A nanobody against V-type ATP synthase subunit F

The starting design is a nanobody that rests its CDR2, CDR3 and part of its framework against a strand and the nearby helices of its target, V-type ATP synthase subunit F from the Terrabacteria group. Every structure and every change in binding here is computed, not measured.

Target: MDELVLFSNKSEAILFKAIGFLVHVVKDEEEITEILKELPKEVKVIAYDTFFTSFFTEYTKNQKQLYPLYLPLPFNTEDEGKAISEMKESIRKSIGIDLL

Starting nanobody: EVQLVESGGGLVQAGGSLRLSCVASGITISNHQMAWYRQPPGNERDWVATILGAYKVYADSVKGRFTVSRDNAKNTLYLQMNSLEPEDTATYYCWDQYNGIWGQGTLVTVSS

Predicted complex (target, then binder):
Amino acid sequence: MDELVLFSNKSEAILFKAIGFLVHVVKDEEEITEILKELPKEVKVIAYDTFFTSFFTEYTKNQKQLYPLYLPLPFNTEDEGKAISEMKESIRKSIGIDLL
Amino acid sequence: EVQLVESGGGLVQAGGSLRLSCVASGITISNHQMAWYRQPPGNERDWVATILGAYKVYADSVKGRFTVSRDNAKNTLYLQMNSLEPEDTATYYCWDQYNGIWGQGTLVTVSS
Repeated sequence: MDELVLFSNKSEAILFKAIGFLVHVVKDEEEITEILKELPKEVKVIAYDTFFTSFFTEYTKNQKQLYPLYLPLPFNTEDEGKAISEMKESIRKSIGIDLL
Repeated sequence: EVQLVESGGGLVQAGGSLRLSCVASGITISNHQMAWYRQPPGNERDWVATILGAYKVYADSVKGRFTVSRDNAKNTLYLQMNSLEPEDTATYYCWDQYNGIWGQGTLVTVSS
């Protein structure tokens, strides 16, 4: 359960708990920074709401690491089922983690 | 030596198309999360698109017009840019998340 983390500023992100994400609904970048300091070693994927793309671009641009993958995730009400399915399959193929 | 080299940029009229390439050497990128970014003149670097396997995600400003893809046999990442607008003028960079490396960039200029 602790392999997949999601950061979003939207309360509907809580629904991603149903497919195995540990969800952090955050208001700002300071909250993200504090959570990242204490991130468990078993975390393999950090999905982030594209609202936070600027933060995660700066956070990761000089880092070299196999894990975690930093994966942008758009939030909208259209076609999200297809995006989720493609994301689940790509995560499974890349790092071997099955999502619910 | 590990490096990413972008190419395919140039001058194009609005409404036109370009295909950018990012050739990787010293590593195999087939299992990597890769991305395209762009830096408009005088501005910050902006995210354009990300690819991990079949999962592809785009910035709202390019969705429907740009397509990211990968050819594993050629160890190459592509960005197909259609219906180009003057606002797409920028230096385009590819990025390999695993290695934390950037290409040198390729300039795209879209004239009205």

Numbering is sequential along each chain, with no antibody scheme. CDR2 spans the target's Leu71 and Pro72 and the helix carrying Ser90, while CDR3 reaches target Thr60, Leu66 and Leu69. Each variant makes replacements in the nanobody and is compared with the template, the best design so far.

Gln33 in CDR1 hydrogen-bonds to the backbone of target Tyr70. By our best estimate, does Q33Y strengthen, weaken or preserve binding? It weakens it. Tyrosine keeps the bond and adds packing against Tyr70, so the contacts don't explain the loss.

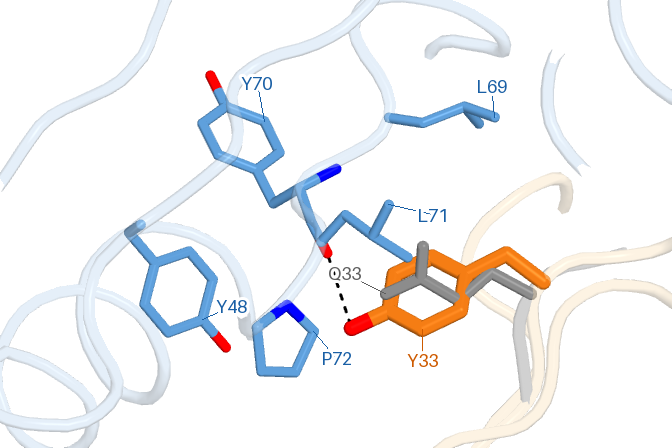
Q33Y beside target Leu69, Tyr70 and Leu71, with the old side chain gray, the new one orange and the target's residues blue. In every panel, a dashed line is a polar contact in that particular model; the text goes by what most predictions agree on, which may be fewer bonds.

Leu52 in CDR2 lies against target Leu71, Ser90 and Ser94. Would L52W hurt binding? No, it is predicted to help, and this becomes the template. Tryptophan keeps those contacts and a backbone hydrogen bond to Ser90, and also reaches target Leu69, Ile91 and Ile95. The larger ring probably covers more of this hydrophobic patch between strand and helix.

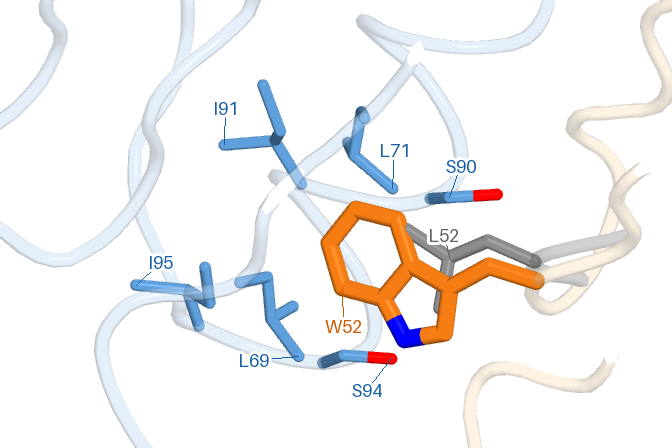
L52W among target Leu69, Leu71, Ile91 and Ile95.

Gln33 now touches target Leu71 as well as Tyr70, while Gly53 only grazes target Ser90. Does Q33P with G53I help, hurt or do neither? The pair is predicted to help, and both carry forward. Proline meets target Leu69 and Leu71, isoleucine rests on Ser90 and Ser94, and the nanobody's Gln97 now bonds to the Tyr70 backbone. Added nonpolar packing may be the reason, though neither replacement can be credited alone.

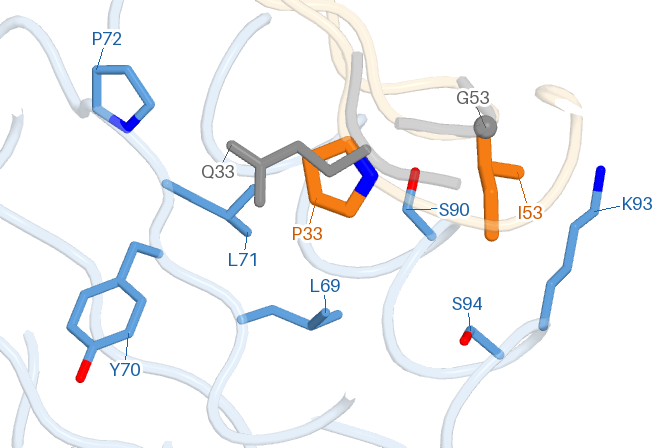
Q33P and G53I with target Leu69, Leu71, Ser90 and Ser94.

Next to Ile53 and its two serine contacts, Ala54 touches target Glu89 and bonds through its backbone to Ser90. Is I53G with A54D expected to enhance or reduce affinity? Expected to reduce it. Glycine gives up most of the helix contact, and aspartate lands against target Glu86. Lost packing and charge repulsion are both plausible causes.

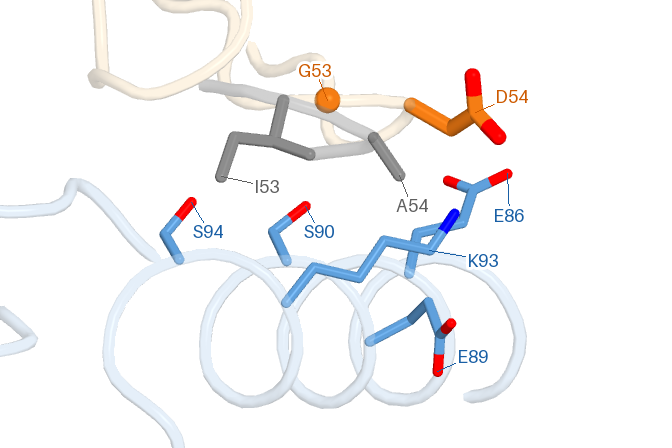
I53G and A54D near target Glu86, Glu89, Ser90 and Ser94.

Val57 sits on target Pro72 and Pro74, and Tyr58 has no lasting contact. What is the estimate for V57F with Y58R: stronger binding, weaker or the same? Much weaker, and the nanobody has no reliable placement. Phenylalanine may be too bulky for the prolines, but arginine could share the blame.

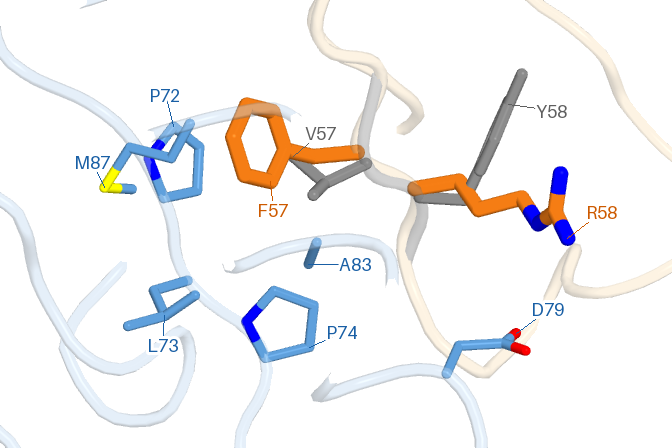
V57F and Y58R, laid onto the template's pose, near target Pro72 and Pro74.

In CDR3, Tyr98 leans on target Gln65 and Leu66, and Asn99 brushes target Gln63 and Lys64. Would Y98W with N99E harm the interaction? No, the prediction improves, and the template takes both. Tryptophan packs against target Leu66 and Leu69 and hydrogen-bonds to the Leu66 backbone, while glutamate hardly meets Lys64. The contacts point toward tryptophan, but its contribution is not isolated.

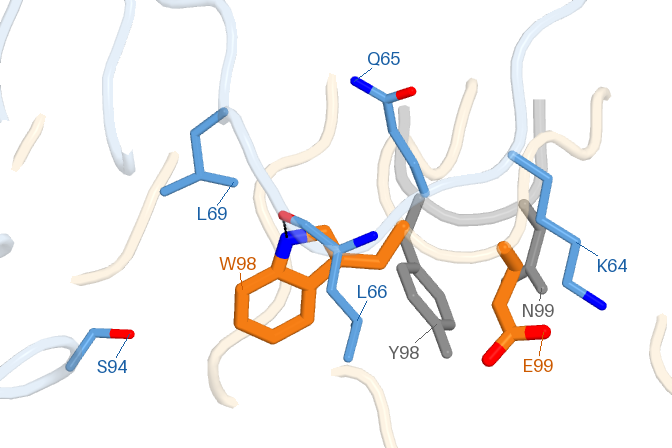
Y98W and N99E beside target Lys64, Leu66 and Leu69.

With Trp98 on those two leucines and Glu99 at the fringe, how does W98F with E99N rate: helpful, harmful or neutral? Very harmful, in the prediction. The pose shifts, phenylalanine touches target Leu66 and Ile95 without the hydrogen bond, and asparagine finds no steady partner. Phenylalanine lacks a hydrogen-bond donor, which may matter, as may the lost charge at 99.

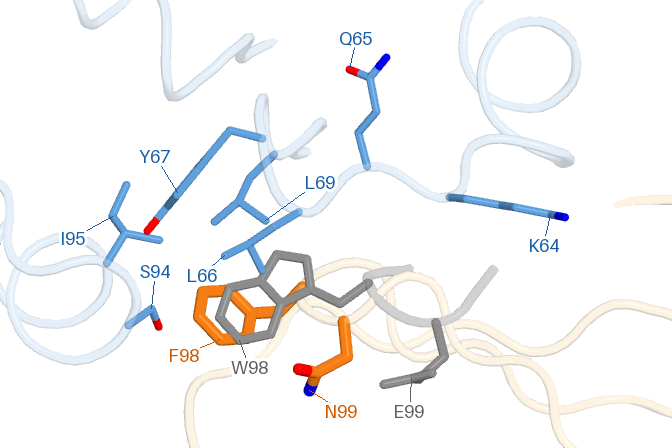
W98F and E99N near target Lys64, Leu66, Leu69 and Ile95.

Tyr55 in CDR2 nestles among target Leu71, Ala83, Glu86 and Met87, and hydrogen-bonds to the Pro72 backbone and, through its own backbone, to Ser90. Should we expect Y55K to raise or lower affinity? Expect it to fall sharply, with no dependable pose left. Despite the nearby glutamate, a flexible, charged chain seems a poor substitute for a ring in this largely nonpolar pocket.

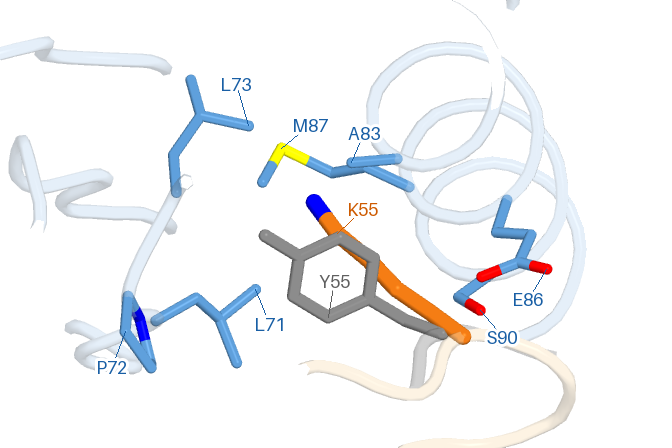
Y55K, laid onto the template's pose, among target Leu71, Pro72, Glu86 and Met87.

Trp52 covers the hydrophobic patch, and Trp95 in CDR3 lies on target Thr60 and Lys61. Is W52N with W95Y estimated to strengthen, weaken or preserve binding? To weaken it greatly, leaving the complex unresolved. Small, polar asparagine is probably ill suited to leucines and isoleucines, though the replacement at 95 may contribute.

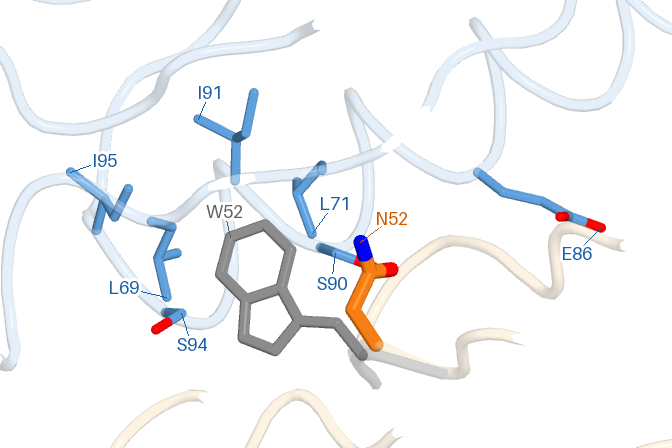
W52N, laid onto the template's pose, facing target Leu69, Leu71, Ile91 and Ile95.

Tyr55 fills its pocket, whereas Gly100 in CDR3 just skims target Gln63 and Lys64. Would Y55S with G100Y hurt? Yes, it is predicted to hurt badly, and no convincing pose emerges. Serine would leave the pocket mostly empty, and tyrosine may crowd the target's loop.

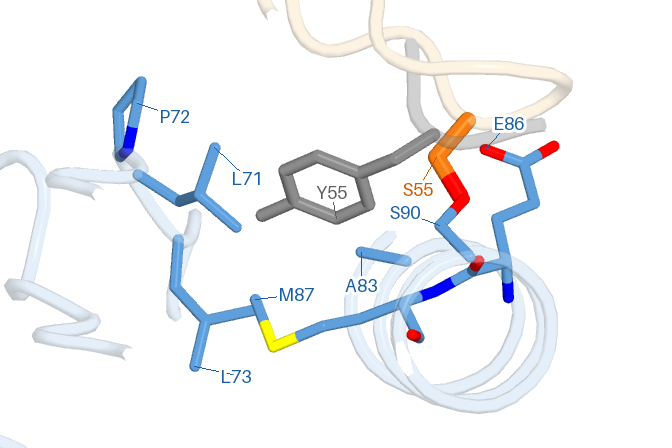
Y55S, laid onto the template's pose, with target Leu71, Pro72 and Met87.

Tyr55 supplies both packing and a bond to target Pro72. Is Y55N alone a help, a hindrance or neutral? A major hindrance, by prediction, with the placement again uncertain. Asparagine can form hydrogen bonds but likely lacks the reach and surface of the ring.

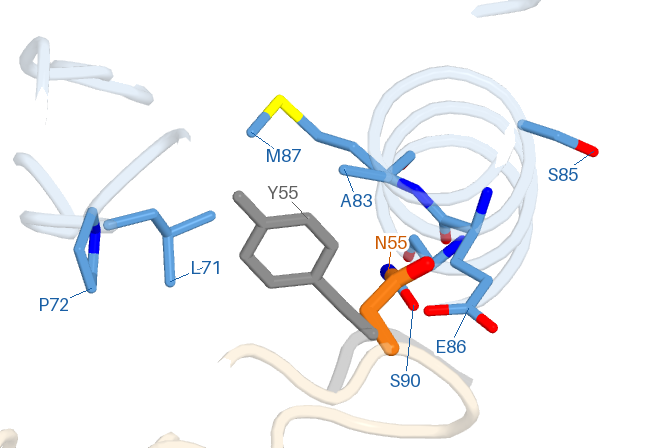
Y55N, laid onto the template's pose, near target Leu71, Pro72 and Met87.

Trp52 and Tyr55 both touch target Leu71 and the Ser90 helix. Is W52L with Y55F expected to be enhancing or reducing for affinity? Strongly reducing. Leucine holds only target Ile91, and phenylalanine keeps Met87 and Ser90 but loses the Pro72 bond. That suggests a role for the tyrosine hydroxyl, although this variant also undoes the earlier gain at 52.

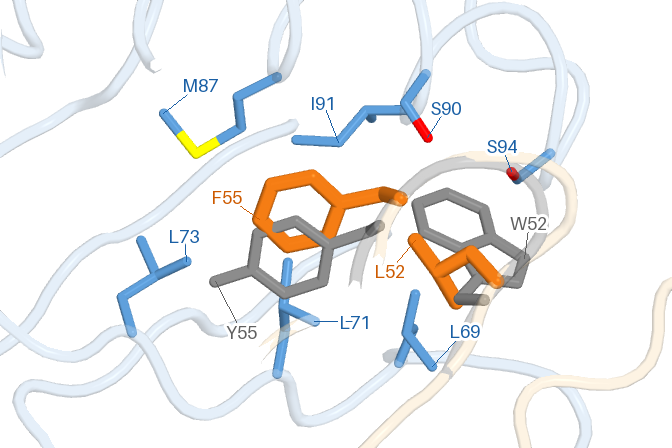
W52L and Y55F with target Leu71, Met87, Ser90 and Ile91.

Pro33 now makes only glancing contact with target Leu69, as Gly100 does with Gln63 and Lys64. What is our best guess for binding with P33Y and G100A? It weakens greatly, and no trustworthy pose remains. Tyrosine at 33 was unfavorable before, but alanine may also disturb CDR3.

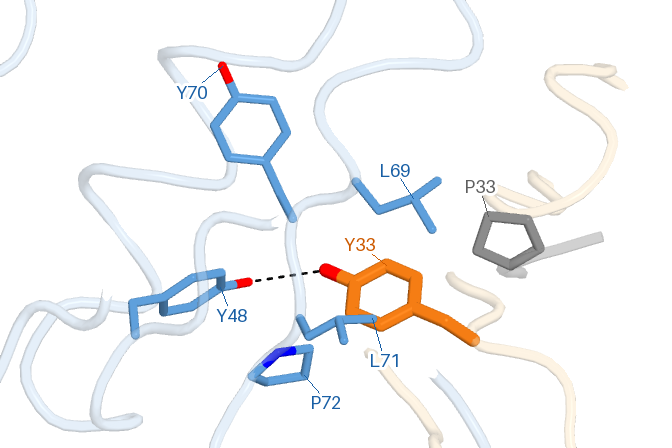
P33Y beside target Leu69, Tyr70 and Leu71.

Would Y55R with G100V, replacing the ring against target Met87 and the glycine beside target Gln63, damage binding? Yes, severely, according to the prediction, which settles on no clear pose. Arginine probably shares lysine's poor fit in the pocket, and branched valine may strain a loop built around glycine.

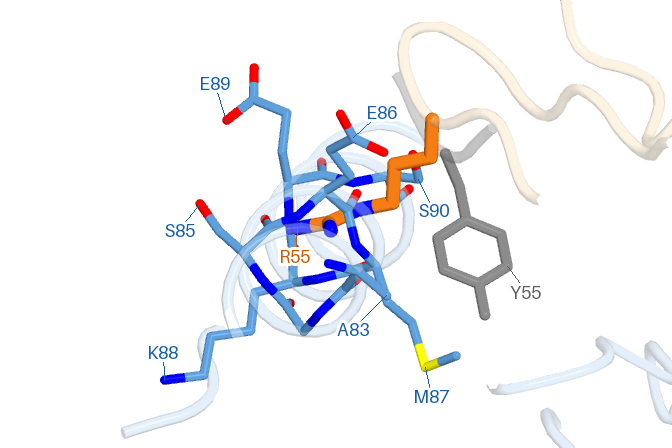
Y55R, laid onto the template's pose, near target Ala83, Glu86 and Met87.

Gln97 lies along target Leu69 and Tyr70 and bonds to the Tyr70 backbone. Does Q97Y help, hurt or change nothing? It is predicted to hurt greatly, and the nanobody's position becomes uncertain. A slim amide can pair with an exposed strand edge where a bulky ring perhaps cannot fit.

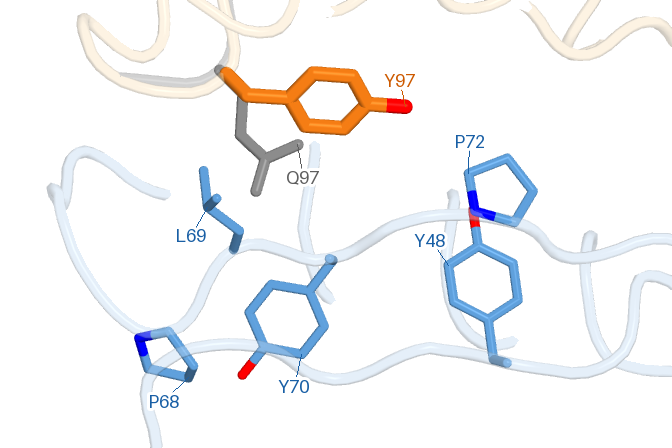
Q97Y, laid onto the template's pose, beside target Pro68, Leu69 and Tyr70.

Gly100 has only its faint contact with target Gln63 and Lys64. Is G100N alone expected to increase or decrease affinity? Expected to decrease it. Asparagine packs against both and bonds to the backbones of target Lys61 and Gln63, but the nanobody's Trp95 and Trp102 lose their hold on Lys61. The new side chain seems to displace more valuable contacts.

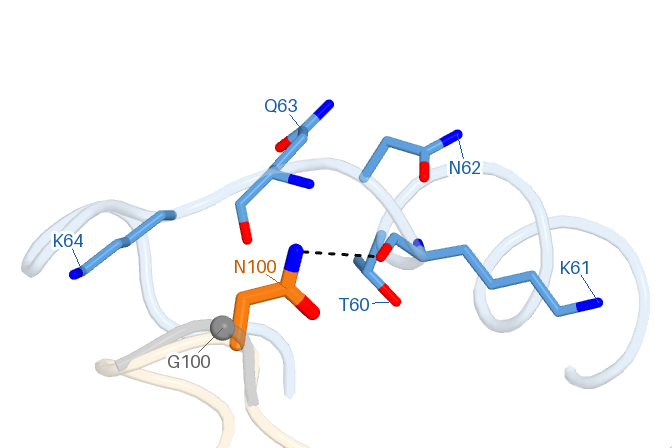
G100N near target Lys61, Gln63 and Lys64.

Ala54 touches target Glu89 and makes its backbone bond to Ser90. By this estimate, does A54H tighten, loosen or preserve binding? It loosens it considerably. Histidine meets target Glu89 and Lys93, but the Ser90 bond disappears, perhaps because the larger side chain pushes CDR2 off the helix.

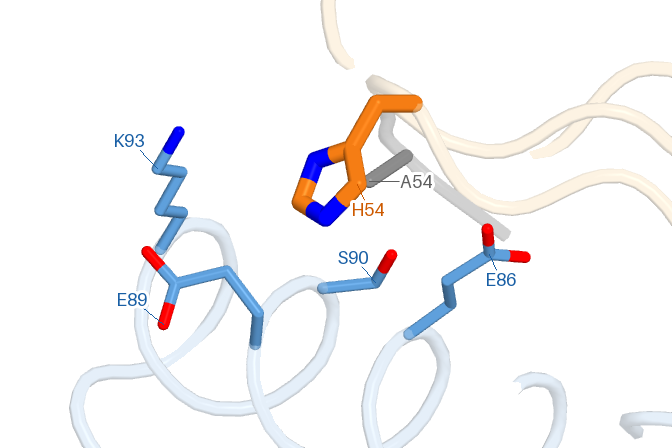
A54H beside target Glu89, Ser90 and Lys93.

Val57 still rests on target Pro72 and Pro74. Would V57Y hurt how the nanobody sticks? Yes, the predicted loss is large, with no credible pose. Together with the phenylalanine variant, this suggests too little room for an aromatic ring.

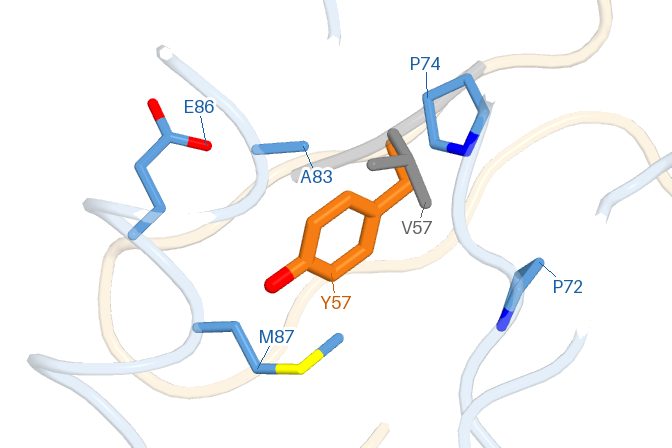
V57Y, laid onto the template's pose, near target Pro72 and Pro74.

The best design overall carries Q33P, L52W, G53I, Y98W and N99E. It is predicted to bind far better than the start, with a confidently modelled interface.

Final nanobody: EVQLVESGGGLVQAGGSLRLSCVASGITISNHPMAWYRQPPGNERDWVATIWIAYKVYADSVKGRFTVSRDNAKNTLYLQMNSLEPEDTATYYCWDQWEGIWGQGTLVTVSS

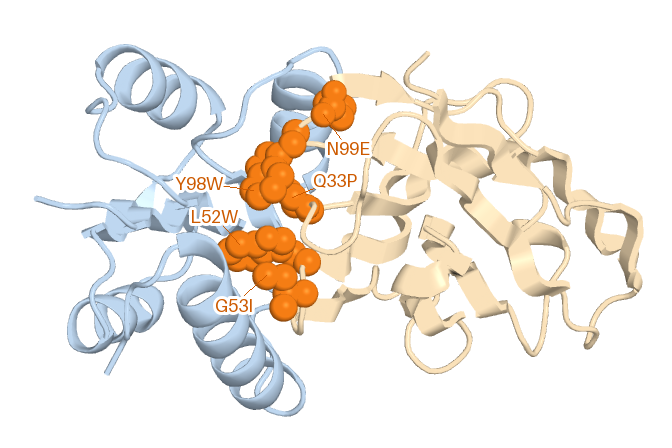
The final complex, with the target pale blue, the nanobody pale orange and the side chains that differ from the start as orange spheres.

For this target, the predictions favor two aromatic anchors in CDR2: Trp52 over the target's Leu69, Leu71, Ile91 and Ile95, and Tyr55 against its Leu71 and Met87, bonded to the Pro72 backbone. Around them they favor compact side chains, with Ala54 by the helix and Val57 on the prolines. Pro33 and Ile53 are favored as a pair, as are Trp98 and Glu99.

In CDR3, the predictions favor tryptophan reaching target Leu66, glutamine at 97 bonding to the target's strand, and glycine at 100, which appears to leave Trp95 and Trp102 room on target Lys61. They disfavor small or charged residues at 55, smaller ones at 52, and aromatic rings at 33, 54, 57 and 97. Extra contacts appear most useful when they cover the target's hydrophobic surface and leave the hydrogen bonds to its backbone intact.